# A minibinder against a Lactobacillus DUF2255 family protein

A methionine in a helix of the target, a DUF2255 family protein from Lactobacillus, offered a flexible, greasy side chain for a 93-residue minibinder to pack against. All structures and outcomes described here are computed predictions, unverified by experiment.

Target sequence: MTEWTSEELKDFADVEALQNRPYEDDGKTFEQDIPTWTVPAGGKLYVRGAKGGDTKWVAFGTKNGGQVAVNGKKYEVDYELVTGPAEIEAVTAAFKNKYPAGPILTMMTGKVAESATVKLVKR

Starting design: QSILDILRDAELLSATEPIYYNTYYLAIRTKDGRELDILFFYYKNYPDYDPFVFVYDPEDDDDYIIDLDYDDPEDEEILEALREAIRRGLARQ

Modelled complex:
Amino acid sequence: MTEWTSEELKDFADVEALQNRPYEDDGKTFEQDIPTWTVPAGGKLYVRGAKGGDTKWVAFGTKNGGQVAVNGKKYEVDYELVTGPAEIEAVTAAFKNKYPAGPILTMMTGKVAESATVKLVKR
Amino acid sequence: QSILDILRDAELLSATEPIYYNTYYLAIRTKDGRELDILFFYYKNYPDYDPFVFVYDPEDDDDYIIDLDYDDPEDEEILEALREAIRRGLARQ
Repeated sequence: MTEWTSEELKDFADVEALQNRPYEDDGKTFEQDIPTWTVPAGGKLYVRGAKGGDTKWVAFGTKNGGQVAVNGKKYEVDYELVTGPAEIEAVTAAFKNKYPAGPILTMMTGKVAESATVKLVKR
Repeated sequence: QSILDILRDAELLSATEPIYYNTYYLAIRTKDGRELDILFFYYKNYPDYDPFVFVYDPEDDDDYIIDLDYDDPEDEEILEALREAIRRGLARQ
């Protein structure tokens, strides 16, 4: 387990989305590879499942790990569901600070998305 | 009252298509006067992903997901009502 550097977190803070690539059970094939909103908060890195924690990408990511990419840089990560209310609230505030007000932000800061707050842990 | 009846009776407030997420935004006012924010996710080029709807009720500060299945006749009616509401909203703008 390796901490994110300040330079790495800045890269994620400065882009709209990372490429989110959780692994299937073979540990090689990506279950998905699509842009996903991301925020640094408290020296850590987060994404959210808009449909909640029961989606395939959250399930496969938490089980198998995956890869995230930003500006051509690729990182192997583990996906950890966040259960602590204070940490979830901090991540919600970070989303509101980074993204413009509107219906997509409303979705990403709503109760369903909050329940699927995922910490990206560098391998 | 079903989401289908709500959509059919609702006043359309606005509609947009946010290109980034293959989604449509629809704002409605229900017959009983509530304003709902609706995102409709339609993955026409990605057959492994089912469509779904995110609904937000700002009065109650509450949200929910409606998963939809193209093969379910009741969901097909909801999908058509959503498409028609969006079509009318986009044409008005």

That methionine, M107, formed a largely nonpolar patch with the target's P103, I104 and T106, which the binder covered with strand residues Y25, L39, F41, F54 and Y56. The target's K51 and K111 paired with the binder's D67 and D62, respectively. Each round tested substitutions on the incumbent, the best design so far.

## Round 1: F54I

F54I was likely detrimental to binding relative to the starting design. In the binder's fourth strand, F54 had lain against the target's T106 and M107, and the variant could not be placed with confidence. A shorter, branched side chain may have covered that surface less well than a ring.

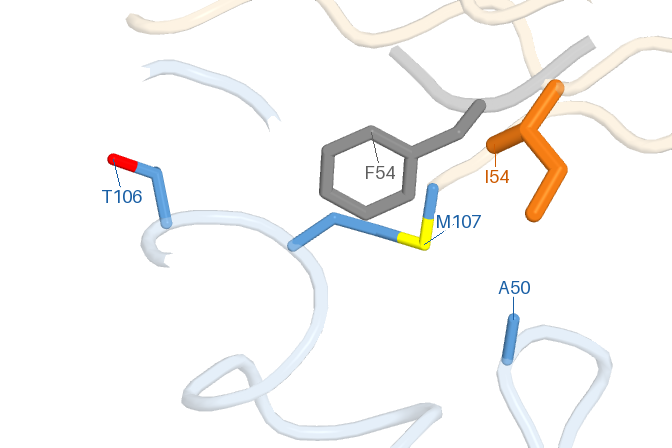
F54I near the target's A50, T106 and M107, with the old side chain gray, the new one orange and target residues blue. The close-ups each come from a single predicted structure, whose polar contacts are dashed; the text goes by what most predictions agree on, which may be fewer bonds.

## Round 2: D63N

D63N probably left the binder holding on about as tightly, and was not kept. The fifth-strand aspartate had hydrogen-bonded to the backbone of the target's K111 and V112, whereas asparagine made no lasting contact. New packing by the binder's Y20 and Y46 may have compensated.

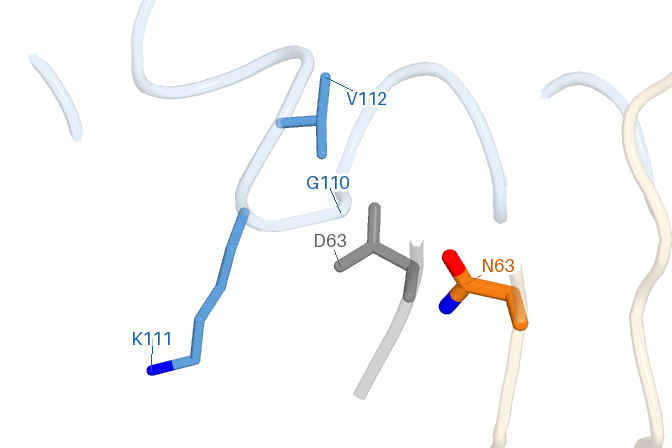
D63N with the target's G110, K111 and V112.

## Round 3: P18L

The P18L variant outperformed the incumbent in the predictions and replaced it. Proline in the first strand had made no consistent contact, but leucine reached the target's I104, plausibly extending the hydrophobic interface. The binder's Y21 also gained a hydrogen bond to the target's E16.

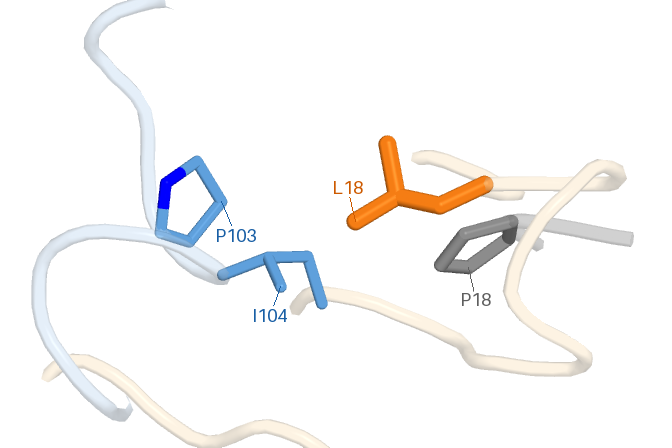
P18L with the target's P103 and I104.

## Round 4: F52L

F52L gave what was probably a far worse binder. The fourth-strand phenylalanine had rested on the target's K51, and with leucine no reliable complex emerged. A flat ring can lie along a lysine's methylene chain, which leucine presumably did less well.

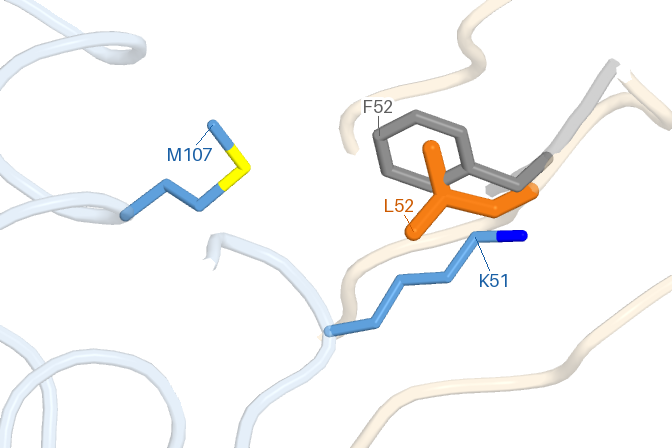
F52L with the target's K51 and M107.

## Round 5: F52W

For the F52W variant, predicted binding strength grew, and it became the incumbent. Tryptophan kept the contact with the target's K51 and added A50 and M107. Its larger ring apparently bridged the target's loop and helix.

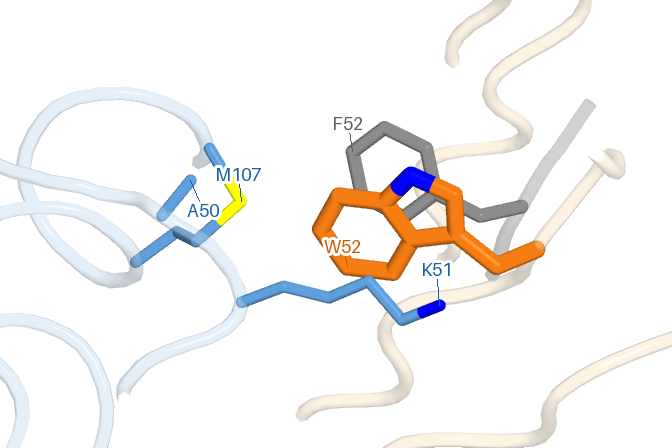
F52W with the target's A50, K51 and M107.

## Round 6: D37N, L39A and Y43F

Together, D37N, L39A and Y43F were likely very damaging to binding. In the binder's third strand, D37 had touched the target's P103, and L39 had nestled among P103, I104 and M107; loop residue Y43 had met the target's I34. The variant had no dependable pose. Shortening the leucine was the obvious suspect, though this round could not isolate it.

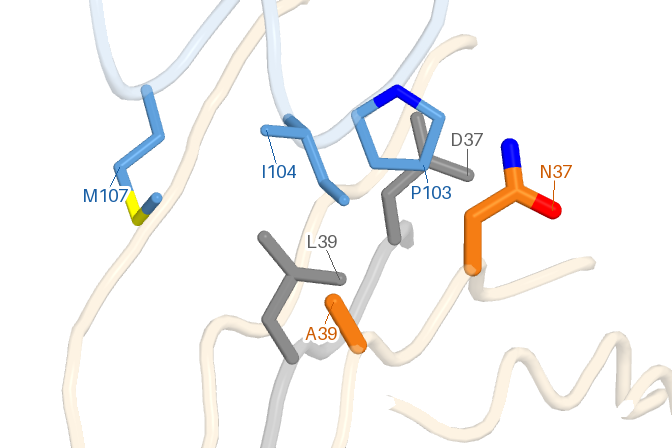
L39A and D37N with the target's P103, I104 and M107.

## Round 7: N22K, L39K, F54L and I65V

N22K, L39K, F54L and I65V probably left the binder much more weakly attached, with no trustworthy pose. Lysine at 39 brought charge to a nonpolar patch, while position 54 lost its ring against the target's M107. The binder's I65 had leaned on the target's K51 and V112, and N22 had only grazed I34. Several of these changes could have contributed.

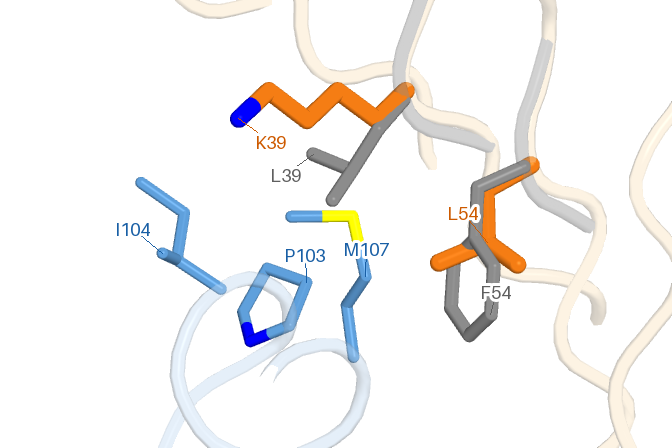
L39K and F54L by the target's P103, I104 and M107, with the variant laid onto the earlier design's pose.

## Round 8: L18V, Y46V, D48W and I65E

With L18V, Y46V, D48W and I65E, the binder was predicted to underperform the incumbent. V18 still met the target's I104, but loop residue V46 lost tyrosine's hydrogen bond to the target's D33 backbone. W48 bonded to the target's E31 and K56, and E65 traded packing on K51 and V112 for a salt bridge to K51. These polar gains apparently did not offset the losses, which included the binder's W52 leaving the target's M107.

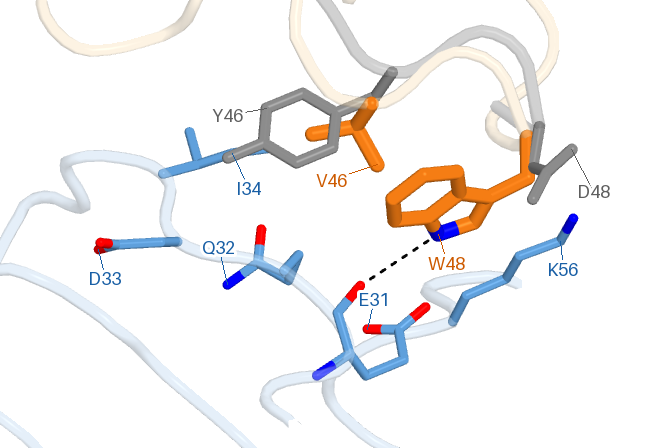
Y46V and D48W with the target's E31, Q32, D33, I34 and K56.

## Round 9: L18Y, Y21H and F54L

L18Y, Y21H and F54L probably made a much poorer binder. Y18 and L54 still touched the target's I104 and M107, respectively, but H21 lost the loop tyrosine's hydrogen bonds to the target's E16 and W37. The binder's W52 again came away from M107. Either loss could have mattered.

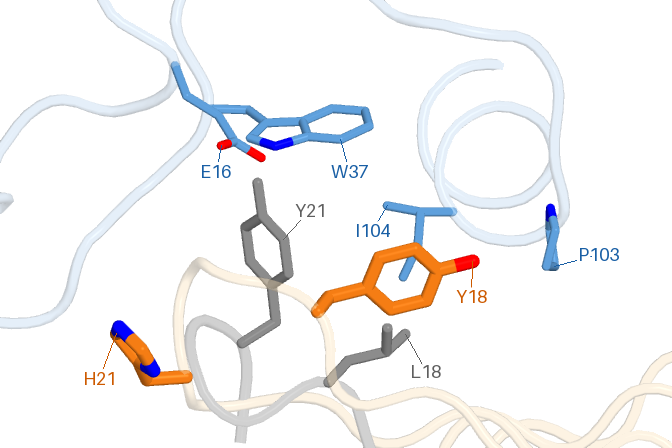
Y21H and L18Y with the target's E16, W37, P103 and I104.

## Round 10: L39A

For L39A alone, predicted binding strength fell sharply, and the binder's placement became uncertain. A methyl group presumably could not fill the space leucine had occupied among the target's P103, I104 and M107. This substitution was therefore enough to account for round 6, though it did not clear the other two.

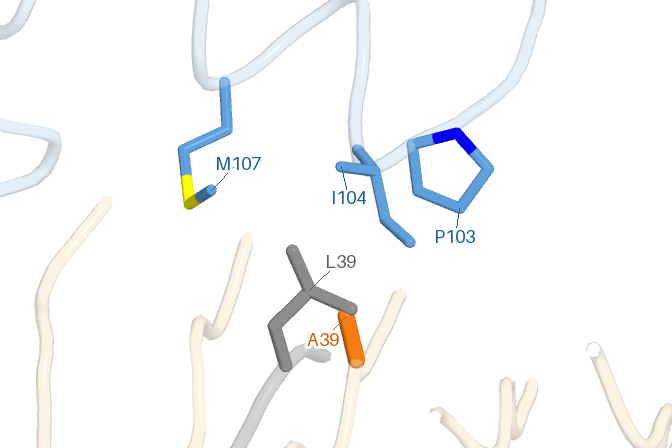
L39A with the target's P103, I104 and M107.

## Round 11: Y21N and Y49N

Y21N with Y49N was likely detrimental relative to the incumbent. N21 gave up the bonds to the target's E16 and W37. Y49 had hydrogen-bonded to the target's E31 and Q32 and packed against E31 and K56, whereas asparagine only brushed that region. The shorter side chains probably lacked the reach of these loop tyrosines.

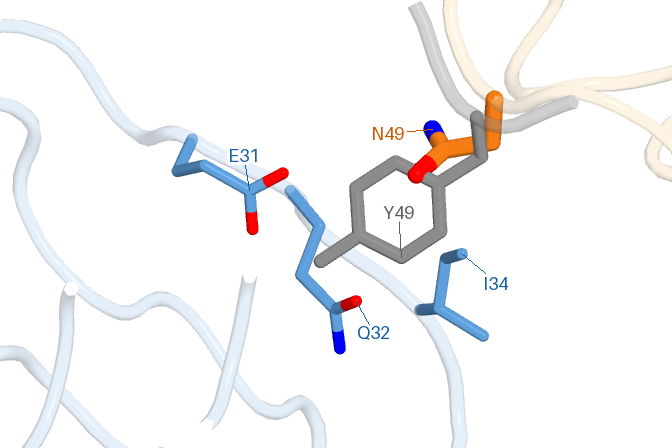
Y49N by the target's E31, Q32 and I34, with the old binder laid onto the new pose.

## Round 12: Y25H, D37H and Y43L

Y25H, D37H and Y43L probably loosened binding. Histidine at 25, in the second strand, stayed on the target's P103, but H37 lost that proline and L43 lost the target's I34. The binder also shifted, shedding contacts made by its Y20, Y21 and Y46, which may explain the decline.

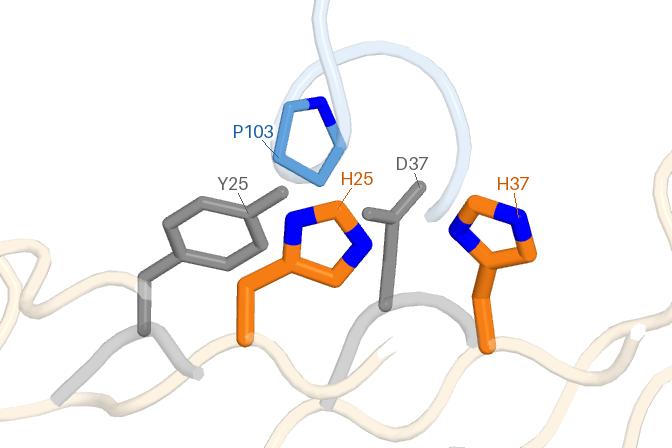
Y25H and D37H with the target's P103.

## Round 13: T23V and Y25H

The T23V and Y25H variant was predicted to outperform the incumbent, and took its place. H25 lay against the target's P103 as tyrosine had, and neither residue at 23 held a contact, so the contacts did not explain the gain. Valine may simply have suited the strand. The result suggested that Y25H alone had not caused the decline in round 12.

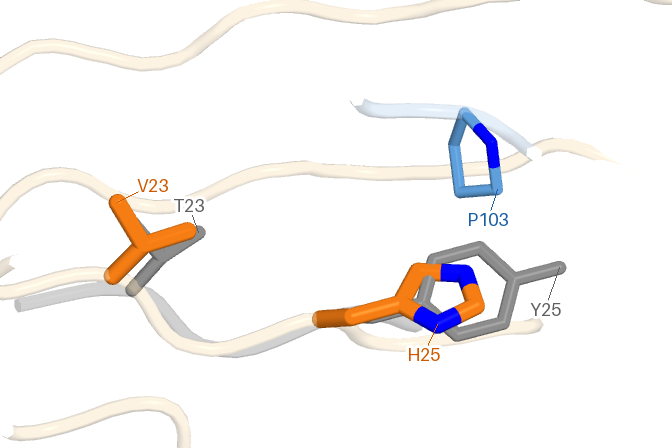
Y25H and T23V with the target's P103.

## Round 14: D37Y, F41L, D48P and D67E

D37Y, F41L, D48P and D67E were probably neutral overall, and the incumbent stayed. Y37 lost the target's P103, L41 only skimmed M107, and P48, lacking an amide hydrogen, lost the backbone bond to K56. E67 dropped the salt bridge to the target's K51 while remaining near its like-charged D54. In the shifted pose, the binder's F54 reached T106 and its D62 paired with K111, perhaps balancing the losses.

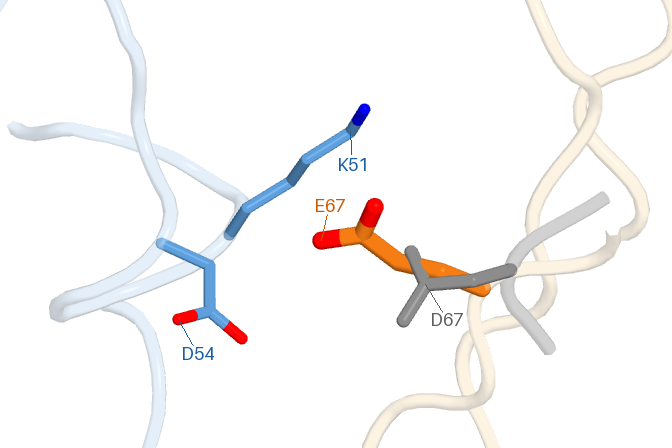
D67E with the target's K51 and D54.

## Round 15: Y20R, F54Y and D67N

With Y20R, F54Y and D67N, predicted binding strengthened, giving a new incumbent. R20 lost tyrosine's contact with the target's P35, while Y54 kept a ring on M107. N67 hydrogen-bonded to the target's K51 in place of the salt bridge, plausibly relieving repulsion from the target's D54. The pose shifted too: the binder's L18 gained P103 and its D61 and D63 bonded to K111, while Y21 left E16. No single substitution could be credited.

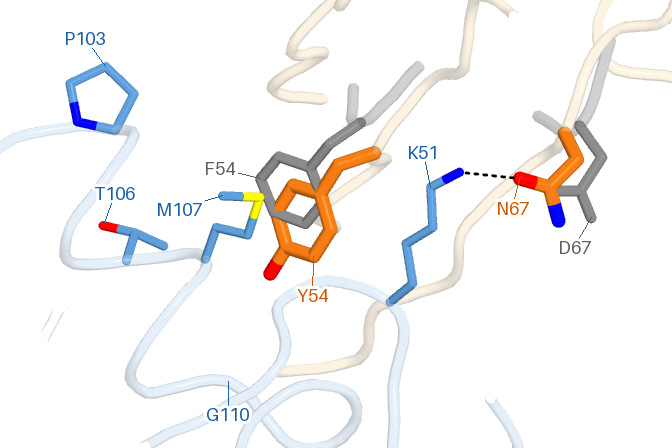
F54Y and D67N with the target's K51, P103, T106, M107 and G110.

## Round 16: W52F

The reversion W52F was likely unfavorable for binding. Phenylalanine kept the target's K51 but let go of A50 and M107, mirroring round 5 and supporting the idea that tryptophan's extra reach mattered.

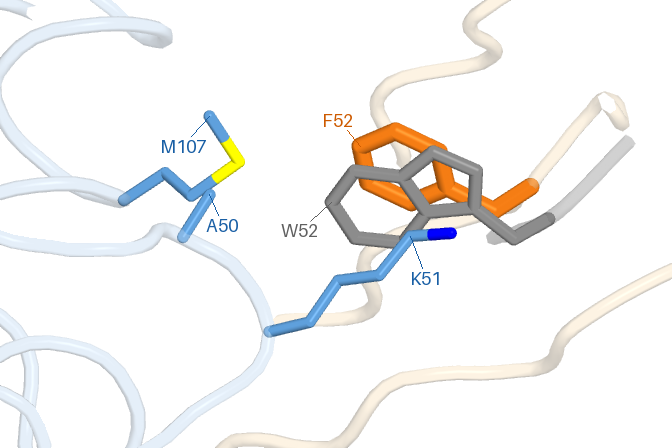
W52F with the target's A50, K51 and M107.

## Round 17: I3F, D60T, D61E and E80R

I3F, D60T, D61E and E80R probably tightened binding, and all were carried forward. Positions 3 and 80, in the binder's helices, had no persistent target contact before or after. T60 and E61 only grazed the target's K111, and the backbone bond from position 61 disappeared. The binder's D62 gained a salt bridge to that lysine, a possible but unproven source of the improvement.

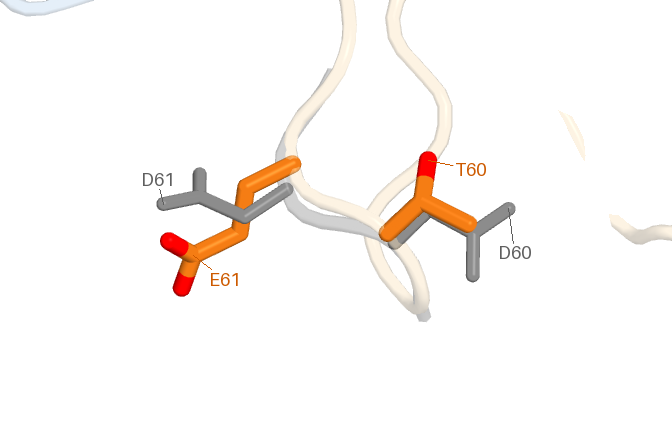
D61E and D60T, with no target residue close enough to be drawn.

## Round 18: I19P and L79I

With I19P and L79I, the binder was predicted to perform like the incumbent, which was retained. Neither the first-strand nor the helical position engaged the target directly. The binder's R20 and Y21 gained polar contacts with the target's E16, and Y21 met I104, while L18 lost P103, apparently an even exchange.

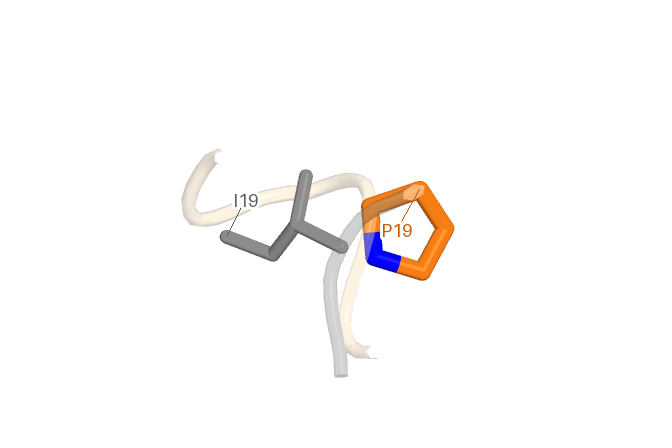
I19P, with no target residue close enough to be drawn.

## The final design

The round 17 design was best overall, with a confidently modelled interface and far better predicted binding than the start. It carried I3F, P18L, Y20R, T23V, Y25H, F52W, F54Y, D60T, D61E, D67N and E80R.

Final design: QSFLDILRDAELLSATELIRYNVYHLAIRTKDGRELDILFFYYKNYPDYDPWVYVYDPETEDDYIINLDYDDPEDEEILRALREAIRRGLARQ

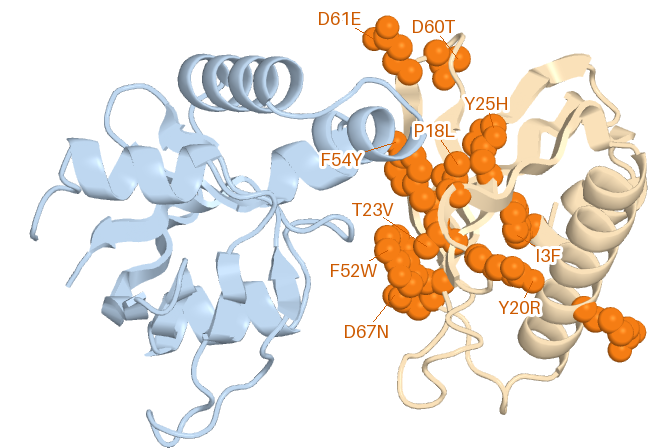
The whole final complex, with the target pale blue, the binder pale orange and side chains that differ from the start as orange spheres.

## What this target wants from a binder

The predictions favored broad hydrophobic cover over the target's P103, I104 and M107. On the binder, that meant leucine at 39 and 18, tryptophan at 52 spanning the target's A50, K51 and M107, and an aromatic ring at 54. The binder's H25, F41 and Y56 completed the patch.

At the rim, the favored design met the target's K111 with D62 and D63, although D63 proved replaceable, and the target's K51 with I65 and a neutral N67. An acid at 67 sat close to the target's D54, so its salt bridge may have come at a cost.

The predictions argued most clearly against shrinking the binder's central side chains: alanine at 39, leucine or phenylalanine at 52, and isoleucine at 54. Lysine at 39, leucine at 54 and replacements of Y21 also appeared only in poorer variants, but always alongside other substitutions, so those warnings are less certain.